# An antibody Fv against a DUF4170 domain-containing protein

The surface this antibody Fv covered on its target, a DUF4170 domain-containing protein from Pseudomonadota, ran across beta strands, the helices beside them and neighboring loops. It mixed aromatic and aliphatic side chains with polar and charged ones.

Target sequence: MSKSTSSPESAPQLLHLVFGGELKTLNGHEFREPDSLDVVGIFPDYPSAYAAWKSAAQRSVDNAMMRYFVVPLHRMLDFSQPTTAAT

Starting Fv: VH: EVQLVESGAEVKKPGSSVKVSCMASGGTDDDYEDSWVRQAPGQGLEWMGGIINYVRFPNYAQKFQGRVTITADASTSTVYMELSSLRSEDTAVYYCARAYLPLLIDLWNINFEVWGQGTTVTVSS VL: QSALTQPASLSGSPGQSITISCSGSSSDVLLLKYVSWYQQHPGKAPKLIIYDINKRPSGVSDRLSGSKSGTTASLTISGLQAEDEADYYCSSVNLDNQVVFGGGTKLTVL

Predicted complex (target, then binder):
Amino acid sequence: MSKSTSSPESAPQLLHLVFGGELKTLNGHEFREPDSLDVVGIFPDYPSAYAAWKSAAQRSVDNAMMRYFVVPLHRMLDFSQPTTAAT
Amino acid sequence: EVQLVESGAEVKKPGSSVKVSCMASGGTDDDYEDSWVRQAPGQGLEWMGGIINYVRFPNYAQKFQGRVTITADASTSTVYMELSSLRSEDTAVYYCARAYLPLLIDLWNINFEVWGQGTTVTVSS
Amino acid sequence: QSALTQPASLSGSPGQSITISCSGSSSDVLLLKYVSWYQQHPGKAPKLIIYDINKRPSGVSDRLSGSKSGTTASLTISGLQAEDEADYYCSSVNLDNQVVFGGGTKLTVL
Repeated sequence: MSKSTSSPESAPQLLHLVFGGELKTLNGHEFREPDSLDVVGIFPDYPSAYAAWKSAAQRSVDNAMMRYFVVPLHRMLDFSQPTTAAT
Repeated sequence: EVQLVESGAEVKKPGSSVKVSCMASGGTDDDYEDSWVRQAPGQGLEWMGGIINYVRFPNYAQKFQGRVTITADASTSTVYMELSSLRSEDTAVYYCARAYLPLLIDLWNINFEVWGQGTTVTVSS
Repeated sequence: QSALTQPASLSGSPGQSITISCSGSSSDVLLLKYVSWYQQHPGKAPKLIIYDINKRPSGVSDRLSGSKSGTTASLTISGLQAEDEADYYCSSVNLDNQVVFGGGTKLTVL
């Protein structure tokens, strides 16, 4: 049996969210229809999120305003991480 | 402020390998992708590949697939690029370059904000 | 050959404006969704001067501006000065998540 015997609290989950939508402006951060975003899913690791991002982004290639994002949700679930912003 | 410091110049024979290091100083909690970009004498910039530090996920340029390996060592804040089966056209300056990743990562929006000083690799025939 | 086409060289006189073009191939419809520009002086590492099509990093002169129309991005340098003499590269990411640089433009200030 080769199940890991490393620390019981060891590796944190690396959850990533993939979502997208049509932006209002070419390089802005506001969505045209924020109530109708395409939530692709939450994935257990970066490779699976990357594959989902790539598929969604490629399907929307004909819409110049369409953007898909990968969000590292695991950072929001890691309570040991200090905040870096002071606004 | 983060600085990228690369290893020293290398002179190599054809058919051998080279491993160049890039050490970050000044530390940050931000996510980033460290890439390798080379420039042959009198030529333009050529992206070779990159790696996202926190997941160690490499992405290689198709031209170099099979010859290049990019790795990261978080304990030393160092990224490595190894290029095998060297030939004379691999003579170039090799730069490491950092693109910071925002909370919303758009992988089509890659901007190299910090650059190393460059490492000259000469492959003598 | 690069999927991003730039003129190999351009020249201008001090005080003039010059525009460097960067055109994506028609077969890669994703290229130039975002574009960045780098300036490289001889013997130096490249420096990011434009990101997100038209944004300037801190410390970059407002004489430099970026724009995009269709599959062509442009870098405009107004009030040309001797220090602008350098190589300029556009960069974008293609459909396969590969970073692409243009072939570069050598700008000479006469």

Every structure and binding effect described here was predicted by computation, not measured. Numbering runs sequentially along each chain, and residues not marked heavy-chain or light-chain belong to the target. Each mutant was built on and compared with the baseline, the best design up to that point.

Mutant 1. The swaps were light-chain L30->R + N97->T. The leucine had rested on V61, and the asparagine had packed against and hydrogen-bonded to Y50. The mutant was a better predicted binder and became the baseline. Both new residues kept those contacts, and threonine also reached W53. Its methyl group may have suited this aromatic patch, though neither swap was tested alone.

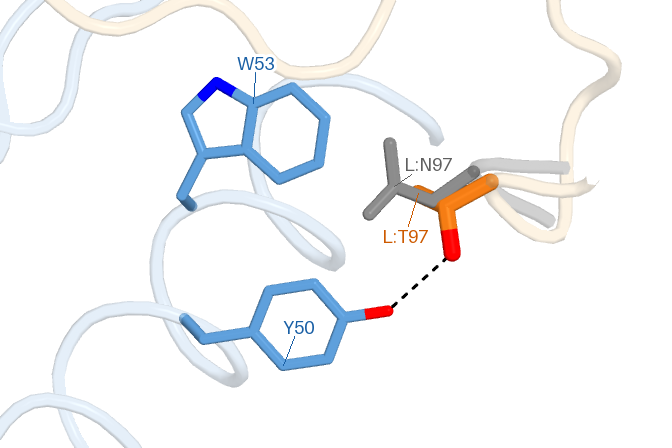
Light-chain N97->T near Y50 and W53, with the old side chain gray, the new one orange and target residues blue. The close-ups each come from a single predicted structure, whose polar contacts are dashed; the text follows the consensus of the predictions, so the two can differ.

Mutant 2. Heavy-chain Y54->T + F57->Y replaced a tyrosine that hydrogen-bonded to H16 and lay against H16, P72 and H74, and a phenylalanine on Y46, P47 and Y50. This was a far poorer predicted binder. Threonine made no steady contact, and the new tyrosine missed Y50. A short, branched side chain may have fitted poorly opposite the histidines, but either swap could have contributed.

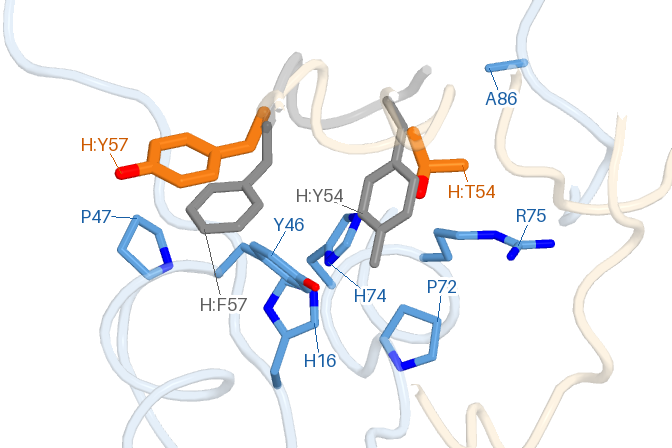
Heavy-chain Y54->T + F57->Y with H16, Y46, P47, P72 and H74.

Mutant 3. Heavy-chain F57->Y + D106->E came with light-chain L95->P. The phenylalanine had covered Y46, P47 and Y50; the aspartate had salt-bridged R67 and touched F69; the leucine had met V61 and hydrogen-bonded to Q58 through its backbone. A far poorer predicted binder resulted. It could not be placed reliably on the target, so new contacts were unknown. Glutamate's extra length or proline's missing backbone NH may have interfered.

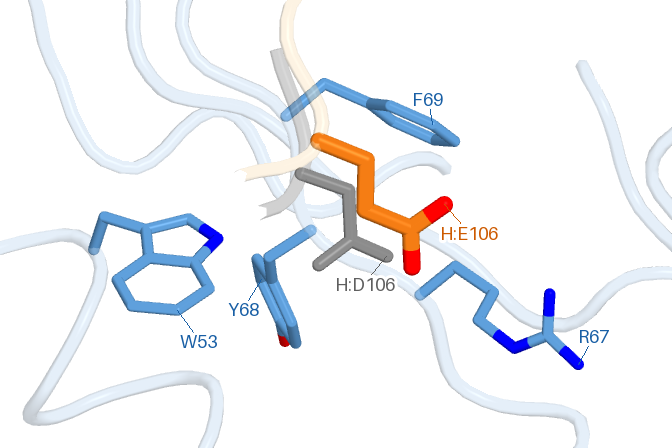
Heavy-chain D106->E with W53, R67, Y68 and F69.

Mutant 4. Heavy-chain Y54->F + light-chain D52->R altered the tyrosine bonded to H16 and an aspartate whose backbone bonded to N27. The pair made a poorer predicted binder. Phenylalanine, lacking the hydroxyl, only grazed H16, Y46 and H74, while arginine bonded to the L26 backbone and lay against N27. Light-chain K33 also lost its hold on L26 and M66, so the cost could have arisen in either chain.

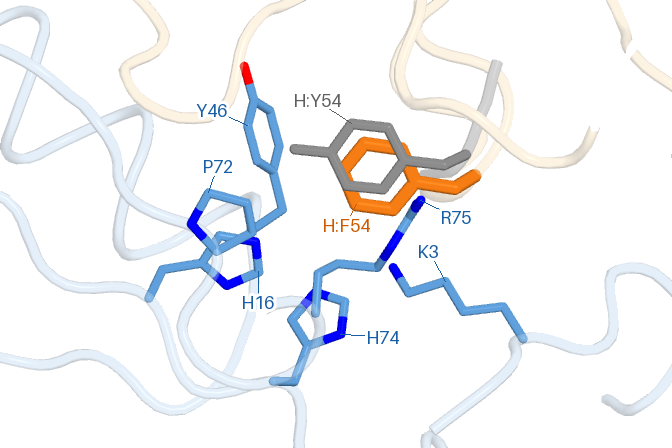
Heavy-chain Y54->F near H16, Y46, P72 and H74.

Mutant 5. Heavy-chain D106->L + light-chain L95->N exchanged the aspartate paired with R67 and the leucine beside Q58 and V61. The mutant was a far poorer predicted binder, with no dependable bound arrangement. Leucine cannot balance an arginine's charge, and asparagine offers a valine less nonpolar surface; both were plausible costs.

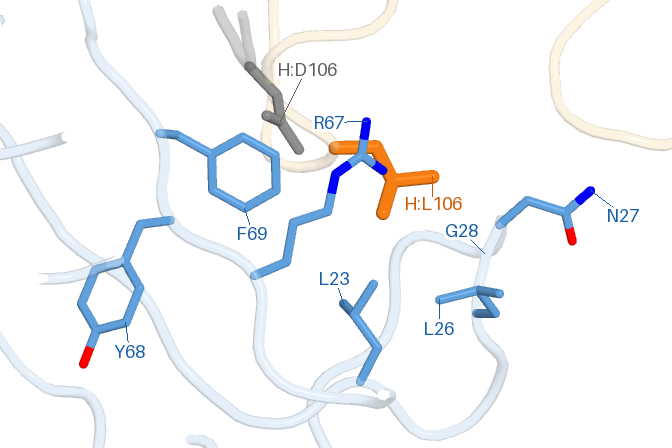
Heavy-chain D106->L, laid onto the earlier design's pose, with L26, N27, R67 and F69.

Mutant 6. Heavy-chain D106->Y + L107->I + W108->F changed consecutive CDR-H3 residues. The aspartate had contacted R67 and F69, the leucine Y50 and W53, and the tryptophan W53 and A57. The result was a far poorer predicted binder whose position on the target was uncertain. Losing the negative charge may have mattered, although all three shapes changed together.

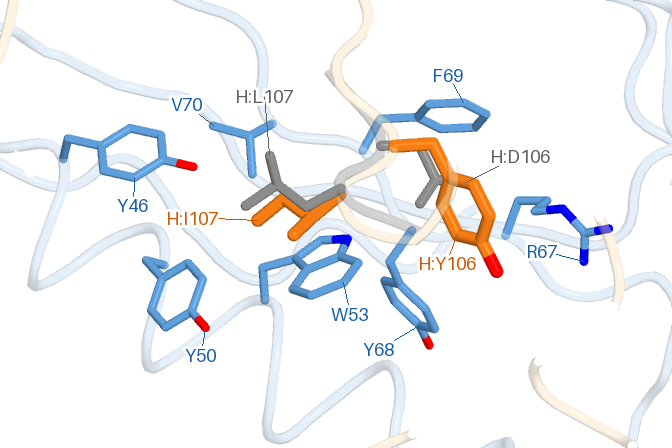
Heavy-chain D106->Y + L107->I among Y50, W53, R67 and F69.

Mutant 7. Heavy-chain L103->V + I105->V accompanied light-chain N54->D. The leucine had touched P72, the isoleucine had packed against V70 and paired backbones with it, and the asparagine had bonded to N27. This proved a far poorer predicted binder. The V70 and N27 contacts survived, but heavy-chain V103 only brushed the strand, and heavy-chain D106 lost its salt bridge to R67. Modest swaps may thus have shifted the loop enough to disturb an unchanged neighbor.

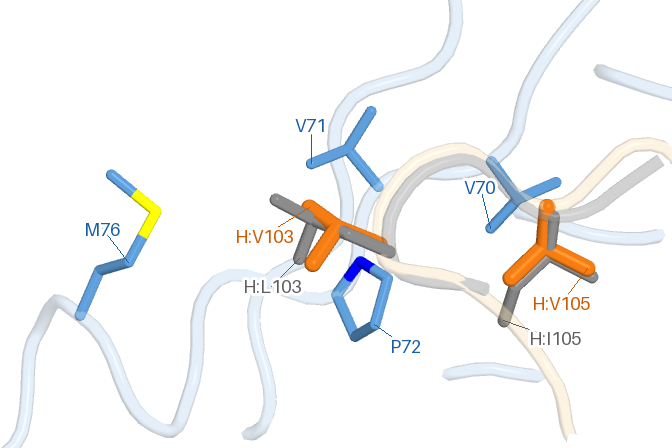
Heavy-chain L103->V + I105->V with V70, V71, P72 and M76.

Mutant 8. Heavy-chain P102->G + L107->P replaced a proline with no steady target contact and the leucine on Y50 and W53. It was a far better predicted binder and took over as the baseline. Glycine made no steady contact either, the new proline kept both aromatic partners, and heavy-chain I105 regained a contact with P72. Such small contact changes hardly explained the gain. Because glycine loosens a backbone and proline restricts it, the pair may have favored the loop's bound shape.

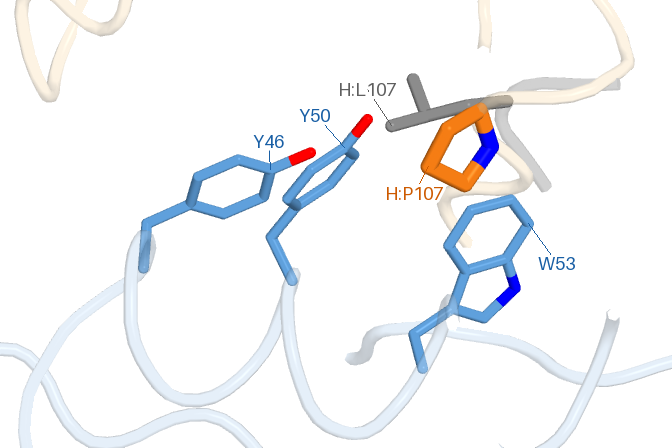
Heavy-chain L107->P beside Y46, Y50 and W53.

Mutant 9. Heavy-chain D29->A + D31->E changed two CDR-H1 aspartates, the first without a steady partner and the second salt-bridged to R75. The mutant was about as good a predicted binder as the baseline, which stayed. Alanine grazed R75 and glutamate preserved the bridge, suggesting that this charge pair tolerated a longer side chain.

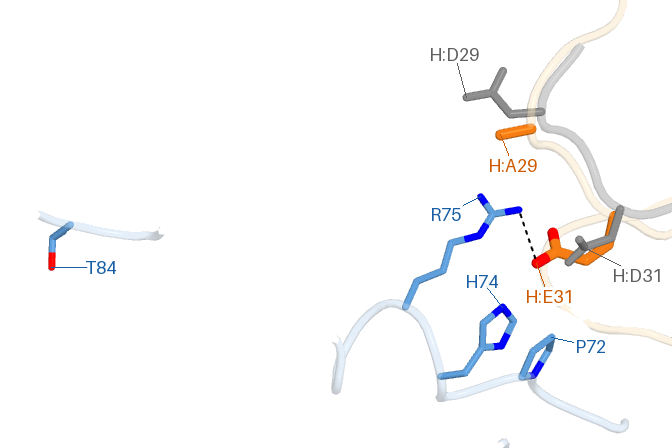
Heavy-chain D29->A + D31->E near P72, H74 and R75.

Mutant 10. Light-chain L31->M + I53->N replaced a leucine on V61 and D62 and an isoleucine on L26. A comparable predicted binder emerged, and the swaps were not kept. Methionine had no lasting contact and asparagine only skimmed N27, but light-chain R30 gained packing against V61 and a salt bridge to D62, perhaps offsetting those losses.

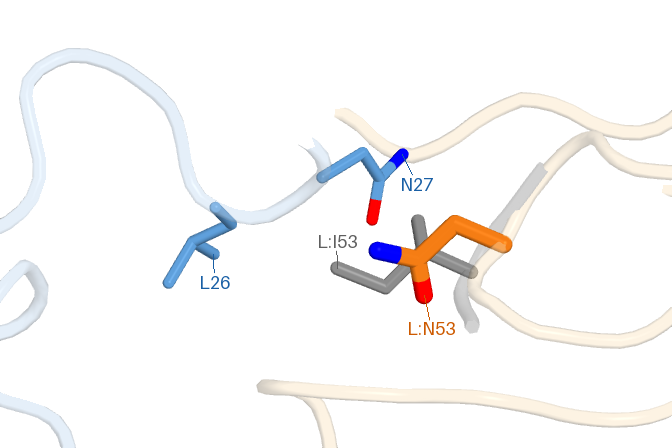
Light-chain I53->N beside L26 and N27.

Mutant 11. The swaps were heavy-chain E33->A + light-chain Y34->D. The glutamate had no steady partner, whereas the tyrosine lay against L26 and R67 and hydrogen-bonded to both. The mutant was neither a better nor a poorer predicted binder, so the baseline stood. Alanine stayed out of steady contact, while aspartate salt-bridged R67, possibly substituting charge attraction for the ring's contacts.

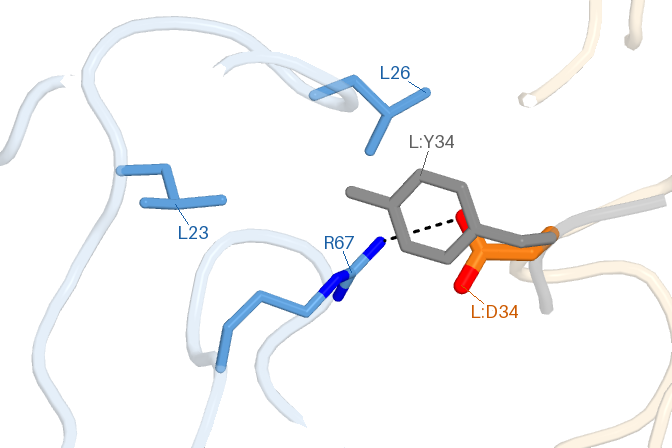
Light-chain Y34->D with L23, L26 and R67.

Mutant 12. Heavy-chain D106->L was combined with light-chain I53->V + D96->G. The heavy-chain aspartate had engaged R67 and F69, the isoleucine had touched L26, and the light-chain aspartate had grazed K54 and Q58. This was a far poorer predicted binder. No trustworthy placement emerged, but the swap shared with mutant 5 pointed toward the lost charge opposite R67.

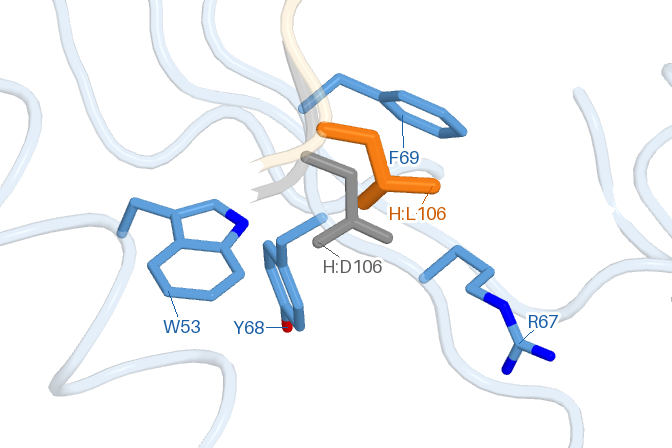
Heavy-chain D106->L with W53, R67, Y68 and F69.

Mutant 13. Heavy-chain D106->V + light-chain I53->V put valines in place of the aspartate on R67 and F69 and the isoleucine on L26. Together they gave a far poorer predicted binder. The heavy-chain valine kept F69 but lost R67, and the light-chain valine had no steady contact. Since mutant 10 had tolerated losing the same L26 contact, the missing salt bridge was the likelier cause.

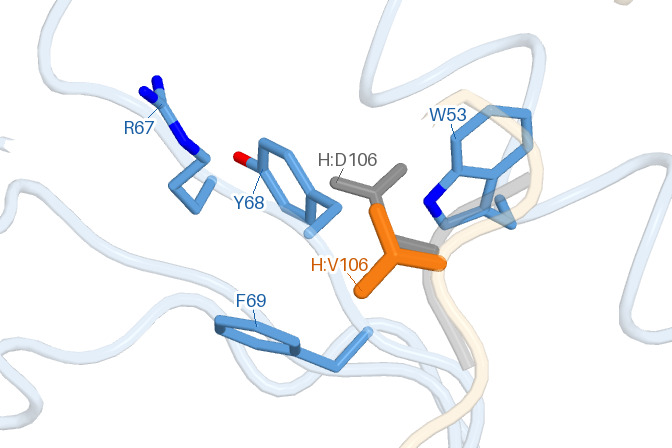
Heavy-chain D106->V with W53, R67, Y68 and F69.

Mutant 14. Heavy-chain Y54->R + F57->Y changed the tyrosine on H16 and H74 and the phenylalanine on Y46, P47 and Y50. As a predicted binder it roughly matched the baseline, and it was not carried forward. The new tyrosine kept the phenylalanine's partners, arginine only brushed H74, and heavy-chain D31 lost its bridge to R75. The contrast with mutant 2 cast suspicion on the threonine there, although the baselines differed and the contacts did not explain why arginine was tolerated.

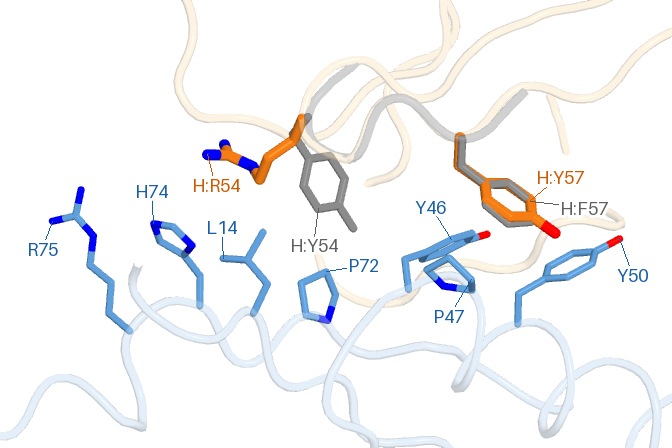
Heavy-chain Y54->R + F57->Y with Y46, P47, Y50, H74 and R75.

Mutant 15. Heavy-chain W108->G + light-chain Y34->D replaced a tryptophan spanning W53, A57, Q58 and V61 and the tyrosine on L26 and R67. The result was a similar predicted binder, leaving the baseline unchanged. Glycine scarcely reached W53, aspartate again bridged to R67, and heavy-chain P107 gained V70. The tryptophan's broad contact was apparently dispensable in this setting.

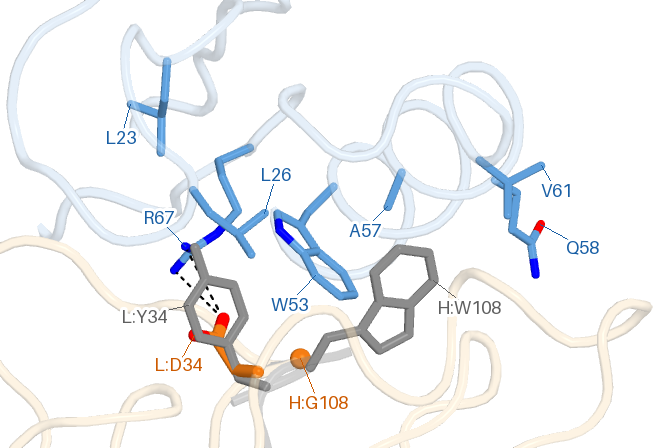
Heavy-chain W108->G + light-chain Y34->D with L26, W53, A57, Q58, V61 and R67.

Mutant 16. Heavy-chain D29->W + R56->D + W108->Q changed two residues without steady contacts and the tryptophan on W53, A57, Q58 and V61. The mutant was a better predicted binder and became the baseline. The first two positions still lacked steady partners, and glutamine kept only W53. Elsewhere, heavy-chain L103 reached R75 and light-chain R30 bonded to the S60 and V61 backbones, while light-chain L95 lost its bond to Q58. Less bulk may have let the Fv settle differently, but no single swap could be credited.

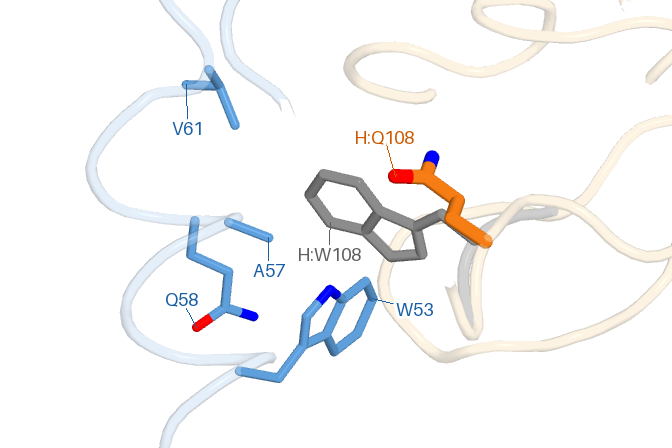
Heavy-chain W108->Q beside W53, A57, Q58 and V61.

Mutant 16 was the best design overall, a far better predicted binder than the start, with a confidently modelled interface. It carried heavy-chain D29->W + R56->D + P102->G + L107->P + W108->Q and light-chain L30->R + N97->T.

Final Fv: VH: EVQLVESGAEVKKPGSSVKVSCMASGGTWDDYEDSWVRQAPGQGLEWMGGIINYVDFPNYAQKFQGRVTITADASTSTVYMELSSLRSEDTAVYYCARAYLGLLIDPQNINFEVWGQGTTVTVSS VL: QSALTQPASLSGSPGQSITISCSGSSSDVRLLKYVSWYQQHPGKAPKLIIYDINKRPSGVSDRLSGSKSGTTASLTISGLQAEDEADYYCSSVNLDTQVVFGGGTKLTVL

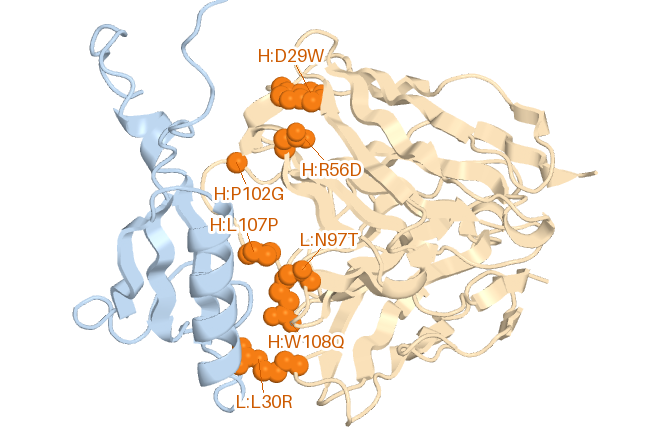
The final complex, with the target pale blue, the binder pale orange and side chains that differ from the start as orange spheres.

Against this target, the predictions favored a CDR-H3 laid along the strand from R67 to V70. Heavy-chain D106 supplied a short acidic side chain for R67, while heavy-chain L104 and I105 gave nonpolar cover to F19, F69 and V70, with a backbone bond to V70. Glycine at heavy-chain 102 together with proline at 107 suited this loop, and heavy-chain 108 did not need a large ring.

Around that center, the favored design placed an aromatic ring at heavy-chain 57 against Y46, P47 and Y50, and tyrosine at heavy-chain 54 by H16, where arginine was also tolerated. It had a small hydrogen-bonding residue at light-chain 97 for Y50 and W53, and arginine at light-chain 30 to donate hydrogen bonds to the backbone around V61. Either tyrosine or aspartate at light-chain 34 could engage R67.

The predictions argued most strongly against replacing heavy-chain D106: every mutant that did so, even with glutamate, was a far poorer predicted binder, though each carried other swaps. They also disfavored the combinations that shortened heavy-chain L103 and I105 or put threonine or phenylalanine at heavy-chain 54.